# Minibinder design review: polyketide cyclase/dehydrase

The target is a polyketide cyclase/dehydrase from Actinomycetes.

Target sequence: MPNVTVSKELPVSKEQAWALLTDLSRYEEWLSLHQGWRSELPAELSQGAKVTEIIAIMGMANKIEWNFDSYEAPSTVRMSGTGMAGVKIAFTLSVQENGSGSAASIDADFSGQMVVGAIGTAIAKTARKELEQSLDTFAGLLG

Starting binder: DEVAAFFRFVLRFYRDSIERLRRRFRGDPLLARFREAVARFRARFEEVARRGITPADQEELFRMEREASDYLLRLEAQ

Computed backbone of the complex, before any changes:
């Protein structure tokens, strides 16, 4: 099943990186896959929270109802949902201390019947490129 | 109609893949079979999308997608 992991070292504290990484209202500033929110955003994230997002990959918009499967501030948050044709998607966002700064990571998992073959490979390749670029933008917002 | 939008995306992906490989594999029987598989897939999708895609139709469309995927992976392995 396709899996993508990207990371970027950051010149700010773990807490500063976490604050931006988990501010859903600012995703439009850095996350290239993000097309918009289709629900109210909670004032604070927590396990069990739900939000609806439009994400686009390879020119296809997907409406995802995310469930926050875990929320462990200021280190890790996991959200999962179902996209088109039953494709399950999970994002794990994390930050770690790294010397006097930090590192942010995004792990994206795709599973389902349609992502097994050639199109799944293309999705993973595209997602990796877009998430790498997004983390570059993310770092620029911090530094 | 989310299912129909999904399969339109899938068929666009295969159309673009055929265009990308056309010059490199001109005259190659494997490319010809890939094009034929995609054409059958598109024709069937258009037929079932007109009346509404049932779960059984969806299973059929996934099987056709699997066939197209196999051809594409074989072409790209060359």
């Amino acid at each position: 099943m396709p899996n993508v992991t990207v990371s970027k070292e950051l010149p700010v504290s773990k807490e500063q990186a976490w604050a931006l990484l988990t501010d859903l209202s600012r995703y439009e500033e850095w996350l290239s896959l993000h097309q918009g929110w289709r629900s109210e955003l909670p004032a604070e994230l927590s396990q069990g929270a739900k939000v609806t997002e439009i994400i686009a990959i390879m020119g296809m918009a997907n409406k995802i109802e995310w469930n926050f499967d875990s929320y462990e501030a200021p280190s890790t948050v996991r959200m999962s949902g179902t996209g088109m044709a039953g494709v399950k998607i999970a994002f794990t966002l994390s930050v770690q201390e790294n010397g006097s700064g930090s590192a942010a990571s995004i792990d994206a998992d795709f599973s389902g019947q349609m992502v097994v073959g050639a199109i799944g490979t293309a999705i993973a390749k595209t997602a990796r490129k877009e998430l790498e670029q997004s983390l570059d933008t993310f770092a620029g917002l911090l530094g | 109609d989310e299912v129909a939008a999904f399969f339109r995306f899938v068929l666009r992906f295969y159309r673009d893949s055929i265009e990308r490989l056309r010059r490199r594999f001109r005259g190659d029987p494997l490319l010809a079979r890939f094009r034929e598989a995609v054409a059958r897939f598109r024709a069937r999708f258009e037929e079932v999308a007109r009346r509404g895609i049932t779960p059984a139709d969806q299973e059929e469309l996934f099987r056709m997608e699997r066939e197209a995927s196999d051809y594409l992976l074989r072409l790209e392995a060359q």

All structures and binding effects here are computed, not measured, and may be mistaken.

1. F6M replaces Phe6, on the binder's first helix, where it rests against target Met84, Ala85 and Met114. The swap makes predicted binding about the same, so the starting design remains the template, the best design so far. Met6 keeps Ala85 and Met114, while both it and binder Glu2 lose Met84. A flexible hydrophobic chain seems an adequate substitute for the ring.

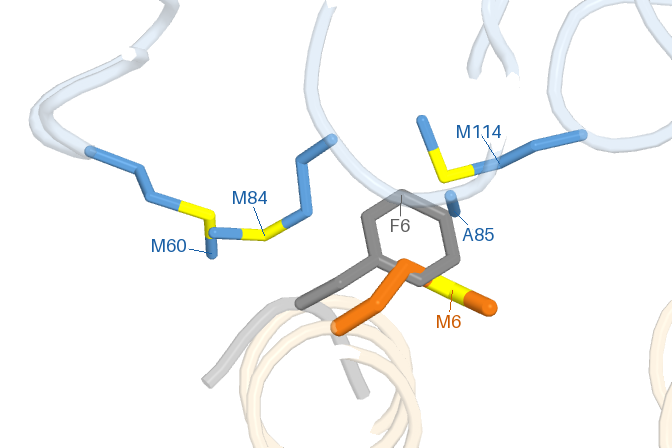
F6M, with the old side chain in gray, the new one in orange, and target Met60, Met84, Ala85 and Met114 in blue. Dashes in these pictures mark polar contacts in a single prediction; the text goes by what most predictions agree on, which may be fewer bonds.

2. L73V shortens Leu73, on the binder's third helix, which touches target Ala118. In the predictions, the swap appears to be neutral, and it is not kept. Val73 still reaches Ala118, suggesting that this contact does not need leucine's length.

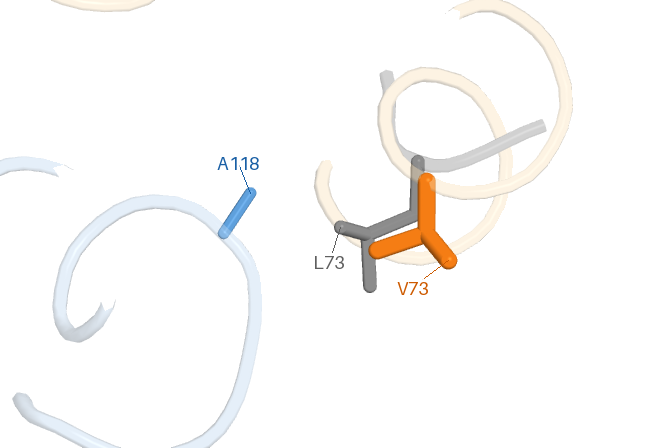
L73V beside target Ala118.

3. L73I exchanges the same leucine, next to target Ala118, for its isomer. With this swap, the complex is expected to be about as stable as before, and the template stands. Ile73 also meets Ala118, so where the side chain branches seems to matter little.

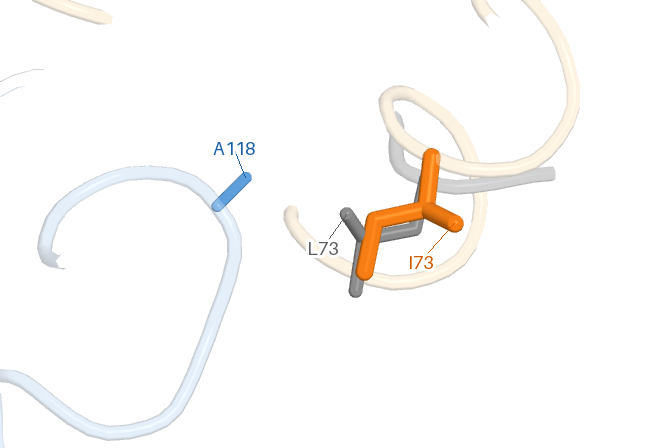
L73I beside target Ala118.

4. F6W enlarges the ring of binder Phe6, which lies against target Met84, Ala85 and Met114. The swap makes predicted binding stronger and enters the template. Trp6 keeps Ala85 and Met114 and trades Met84 for target Met60 and Val87. The broader indole probably spans this hydrophobic patch more fully.

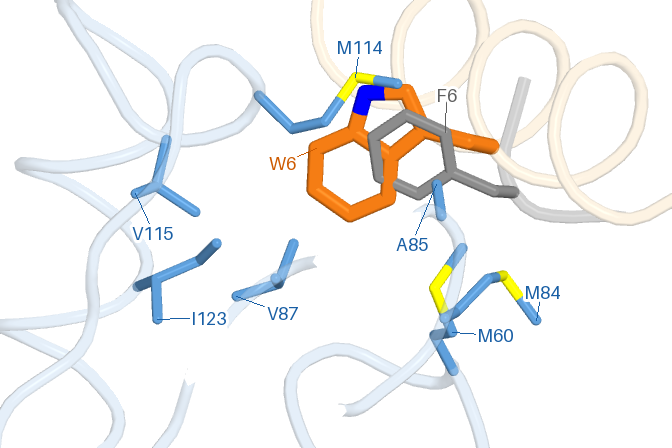
F6W among target Met60, Met84, Ala85, Val87 and Met114.

5. F13G removes the side chain of binder Phe13, on the first helix, which nestles among target Met58, Ala118, Ile119 and Ala122. As modelled, the swap appears to compromise binding severely, and it is dropped. The binder can no longer be placed with confidence. Glycine likely leaves a hydrophobic gap and may also loosen the helix.

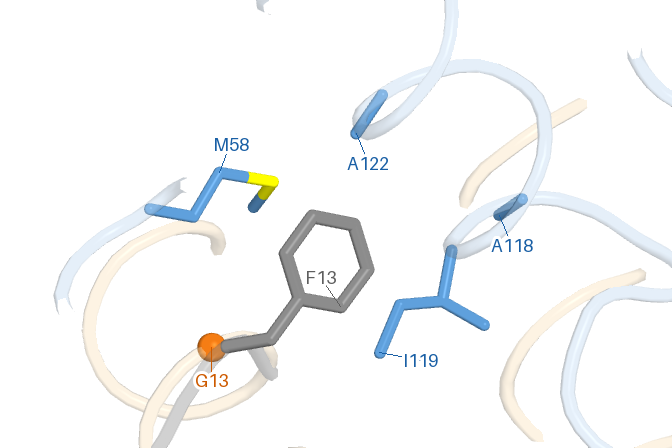
F13G laid onto the earlier design's pose, with target Met58, Ala118, Ile119 and Ala122.

6. E65K reverses the charge of binder Glu65, a third-helix residue that only grazes target Ile119. If the binder acquires it, the complex is predicted to be less stable, so Glu65 stays. Lys65 hydrogen-bonds to the backbone of target Gln113 and Val116 and touches Met114, while binder Val3 and Trp6 also gain contacts. However, binder Glu2 and Ser69 lose their hydrogen bonds to the backbone of target Ala85 and Ala118, and binder Phe13 leaves target Met58. The new interactions may come at the cost of a better seating.

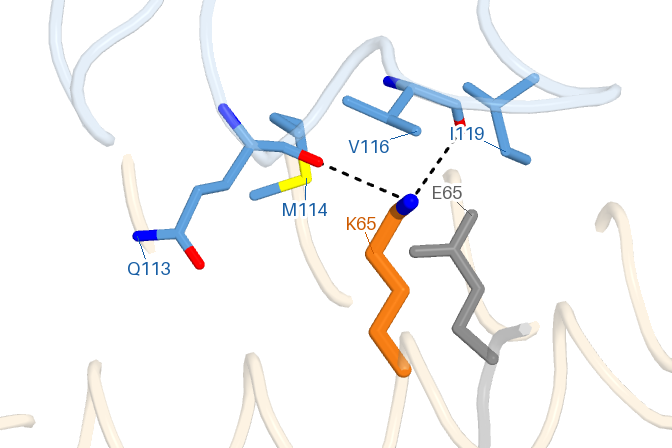
E65K with target Gln113, Met114, Val116 and Ile119.

7. R12L replaces binder Arg12, on the first helix, which skims target Met58, Gly59 and Met60. The swap makes computed binding weaker and is set aside. Leu12 has no lasting contact with the target. Arginine's reach or charge may help, though such faint contacts hardly explain the result.

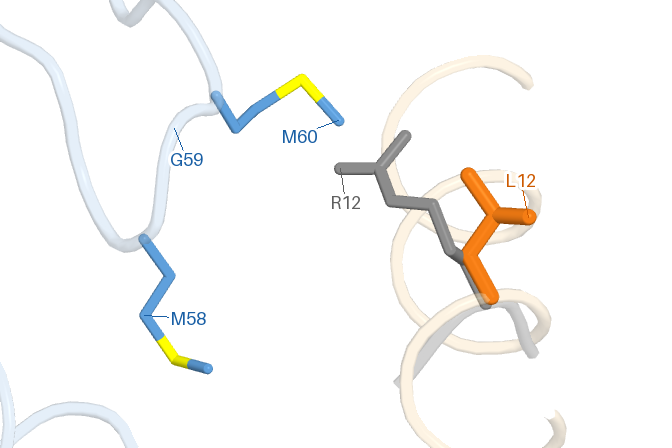
R12L near target Met58, Gly59 and Met60.

8. F62H puts a smaller, more polar ring in place of binder Phe62, on the third helix against target Gln113 and Met114. In the predictions, the swap appears to be neutral, leaving the template unchanged. His62 retains only Met114, which suggests that the Gln113 contact is dispensable.

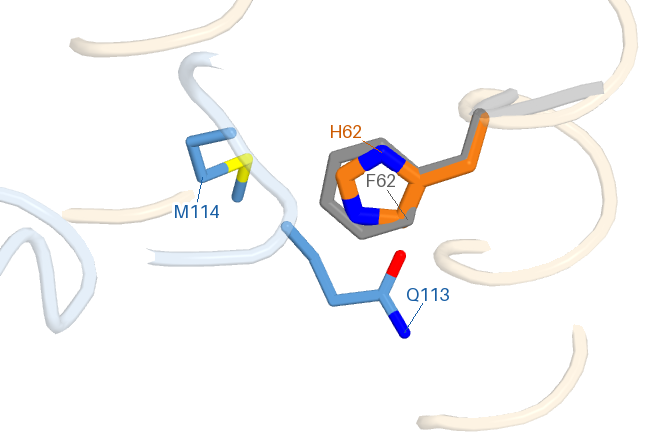
F62H beside target Gln113 and Met114.

9. R12K and Y14F come together on the binder's first helix, where Arg12 skims target Met58, Gly59 and Met60 and Tyr14 just reaches target Ala118. With both, the complex is expected to be far less stable, and neither is kept. Lys12 holds no stable contact, and Phe14 grazes target Ile119. Binder Glu65 and Leu73 gain contacts, but Phe9 loses target Ile119, Phe13 loses target Met58, and Glu2 loses its hydrogen bond. The helix may have shifted, though this trial cannot assign that to either swap.

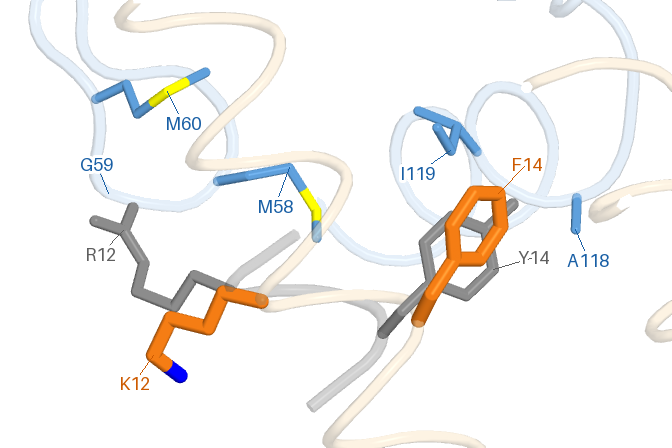
R12K and Y14F with target Met58, Gly59, Met60, Ala118 and Ile119.

10. S69Y replaces binder Ser69, on the third helix, which hydrogen-bonds to the backbone of target Ala118. The swap makes predicted binding much weaker and is discarded. No reliable bound arrangement emerges. Tyrosine probably cannot put its hydroxyl where serine does, and its ring may crowd the target's backbone.

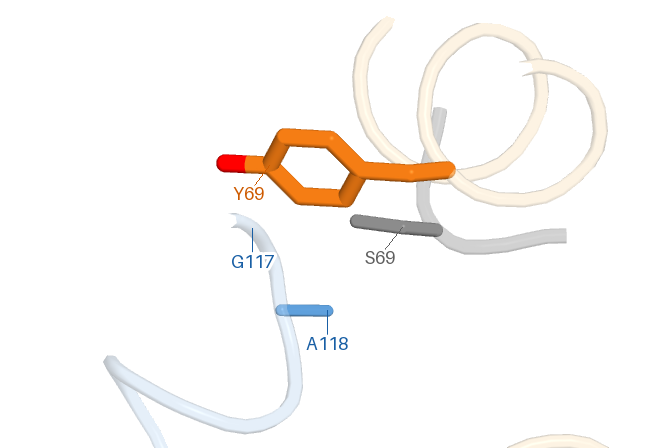
S69Y beside target Gly117 and Ala118.

11. E65L makes binder Glu65 hydrophobic at the fringe of target Ile119. As modelled, the swap appears to compromise binding badly, and the template keeps glutamate. The binder's placement becomes uncertain. Since lysine also fares worse, the acidic group may matter in a way that its slight contact does not reveal.

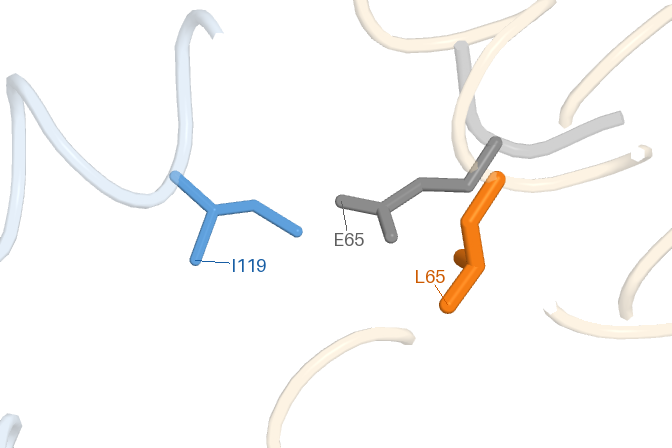
E65L near target Ile119.

12. F13V shrinks binder Phe13, seated among target Met58, Ala118, Ile119 and Ala122, while L73Y enlarges binder Leu73 beside Ala118. If the binder takes both, the complex is predicted to be much less stable, so neither carries forward. Val13 keeps only Ile119 and Ala122, and Tyr73 has no persistent contact. Binder Trp6, Phe9 and Tyr14 find new packing, but Glu2 loses its hydrogen bond. Lost bulk at position 13 would fit the glycine result, although the swaps are not separated.

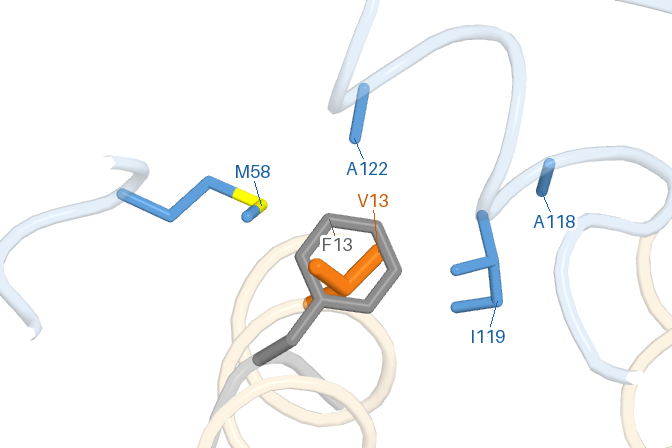
F13V with target Met58, Ala118, Ile119 and Ala122.

13. Y14F, now alone, removes the hydroxyl from binder Tyr14, which lightly brushes target Ala118. The swap makes computed binding far weaker and is dropped. Binder Phe14 and Trp6 settle against target Ile119 as Phe9 loses it, and binder Arg66 and Leu73 pick up target Gln113 and Gly117, respectively. The hydroxyl may help maintain the original packing. This swap could by itself account for the loss in trial 9.

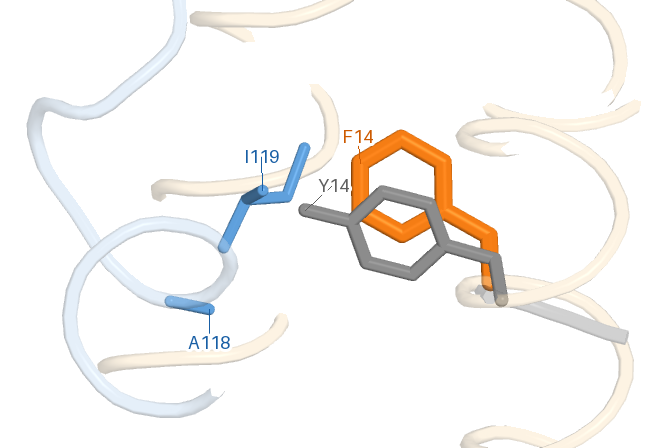
Y14F near target Ala118 and Ile119.

14. W6L puts a smaller, aliphatic side chain in place of binder Trp6, which covers target Met60, Ala85, Val87 and Met114. In the predictions, the swap appears to compromise binding, so Trp6 stays. Leu6 reaches only Ala85 and Met114, and binder Phe9 loses target Ile119. Like methionine and phenylalanine, leucine seems too small to match the indole.

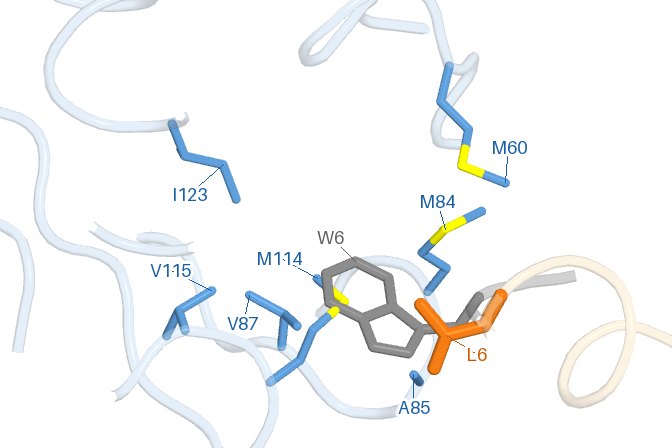
W6L among target Met60, Met84, Ala85, Val87 and Met114.

15. F13E introduces a charge where binder Phe13 meets target Met58, Ala118, Ile119 and Ala122. With this swap, the complex is expected to be far less stable, and the template stands. No dependable docking is found. Burying a carboxylate among nonpolar side chains is probably costly, on top of losing the ring.

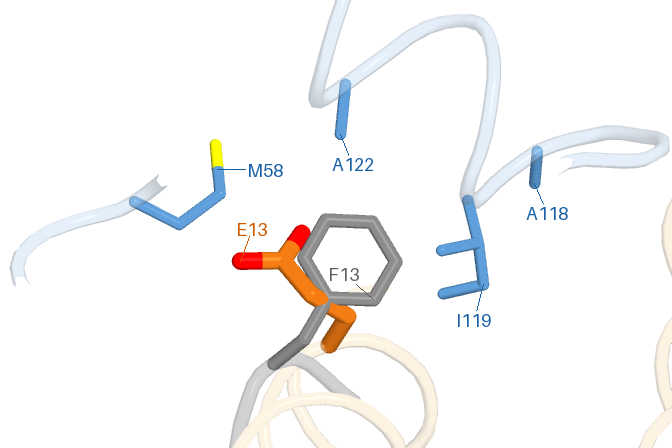
F13E with target Met58, Ala118, Ile119 and Ala122.

16. V3I and A5R alter the start of the binder's first helix, where Val3 has no consistent target contact and Ala5 touches target Met84. Together they make predicted binding stronger, and both join the template. Ile3 reaches target Ala85, while Arg5 keeps Met84 and hydrogen-bonds to the backbone of target Ala61. The longer side chains plausibly extend the interface, but neither can be credited alone.

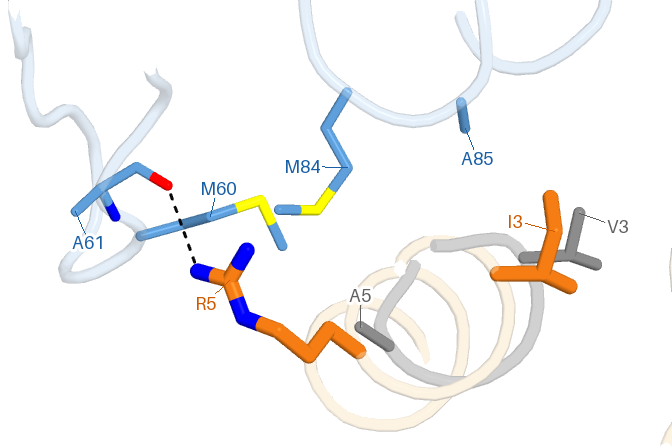
V3I and A5R with target Met60, Ala61, Met84 and Ala85.

17. W6F reverts binder Trp6, now against target Met60, Met84, Ala85 and Met114, and A77D adds a charge at binder Ala77, a third-helix residue with no regular target contact. As modelled, the pair appears to compromise binding greatly and is not kept. Phe6 holds the same partners except Met84, and Asp77 remains unengaged. Trial 4 points to the smaller ring as a likely contributor, but aspartate could also unsettle the helix end.

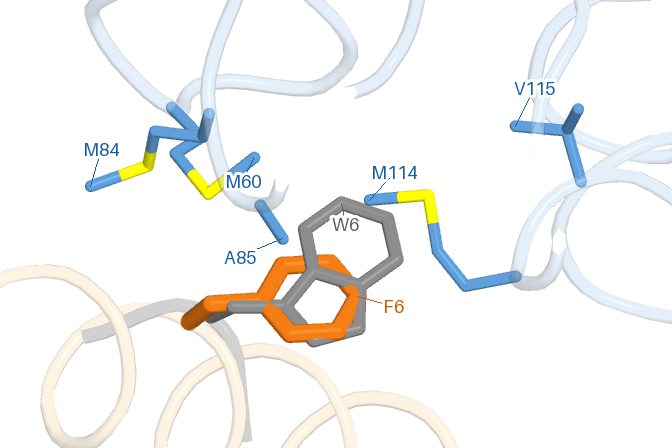
W6F among target Met60, Met84, Ala85, Met114 and Val115.

18. F62L exchanges the ring of binder Phe62, which in this template touches target Met114, for a branched aliphatic chain. If the binder acquires it, the complex is predicted to be more stable, and the variant becomes the template. Leu62 keeps Met114 and binder Phe7 joins it there, while binder Val10 loses target Ile119. Leucine may make room for Phe7 while staying nonpolar. That would fit the lack of gain from polar histidine, although histidine is tested on an earlier template.

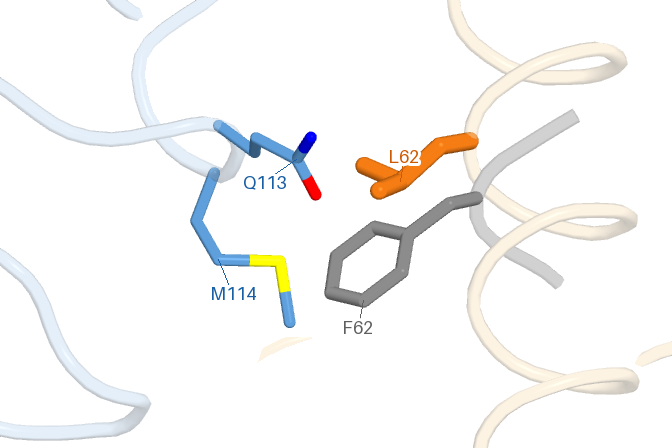
F62L beside target Gln113 and Met114.

The best design overall comes from trial 18 and carries V3I, A5R, F6W and F62L. It is predicted to bind far better than the starting design, and its interface is modelled with confidence.

Final binder: DEIARWFRFVLRFYRDSIERLRRRFRGDPLLARFREAVARFRARFEEVARRGITPADQEELLRMEREASDYLLRLEAQ

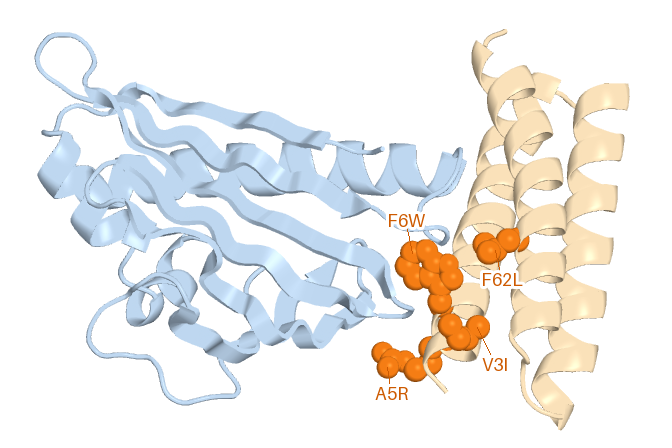
The final complex, with the target in pale blue, the binder in pale orange and the side chains that differ from the start as orange spheres.

The predictions favor a largely hydrophobic interface led by aromatic residues on the binder's first helix. Position 6 does best with tryptophan, which in the final design lies against target Ala85, Val87, Met114 and Val115. Position 13 favors phenylalanine against target Met58, Ala118, Ile119 and Ala122. Between them, binder Phe9, never itself swapped, covers target Met58, Met60 and Ile119, and several poorer variants lose its Ile119 contact. Binder Ile3 and Arg5 are favored as a pair beside target Ala85 and Met84, although the arginine's hydrogen bond is absent from the final model.

On the binder's third helix, the predictions favor leucine at 62 against target Met114 and a small hydrogen-bonding serine at 69 beside the backbone of target Ala118. Position 73 accepts leucine, valine or isoleucine about equally. The changes to avoid are glycine or an acidic residue at 13, a smaller side chain at 6, a bulky ring at 69 and leucine at 12. The predictions also favor keeping binder Tyr14 and Glu65, because light contact with this target does not mean that a position is free to change.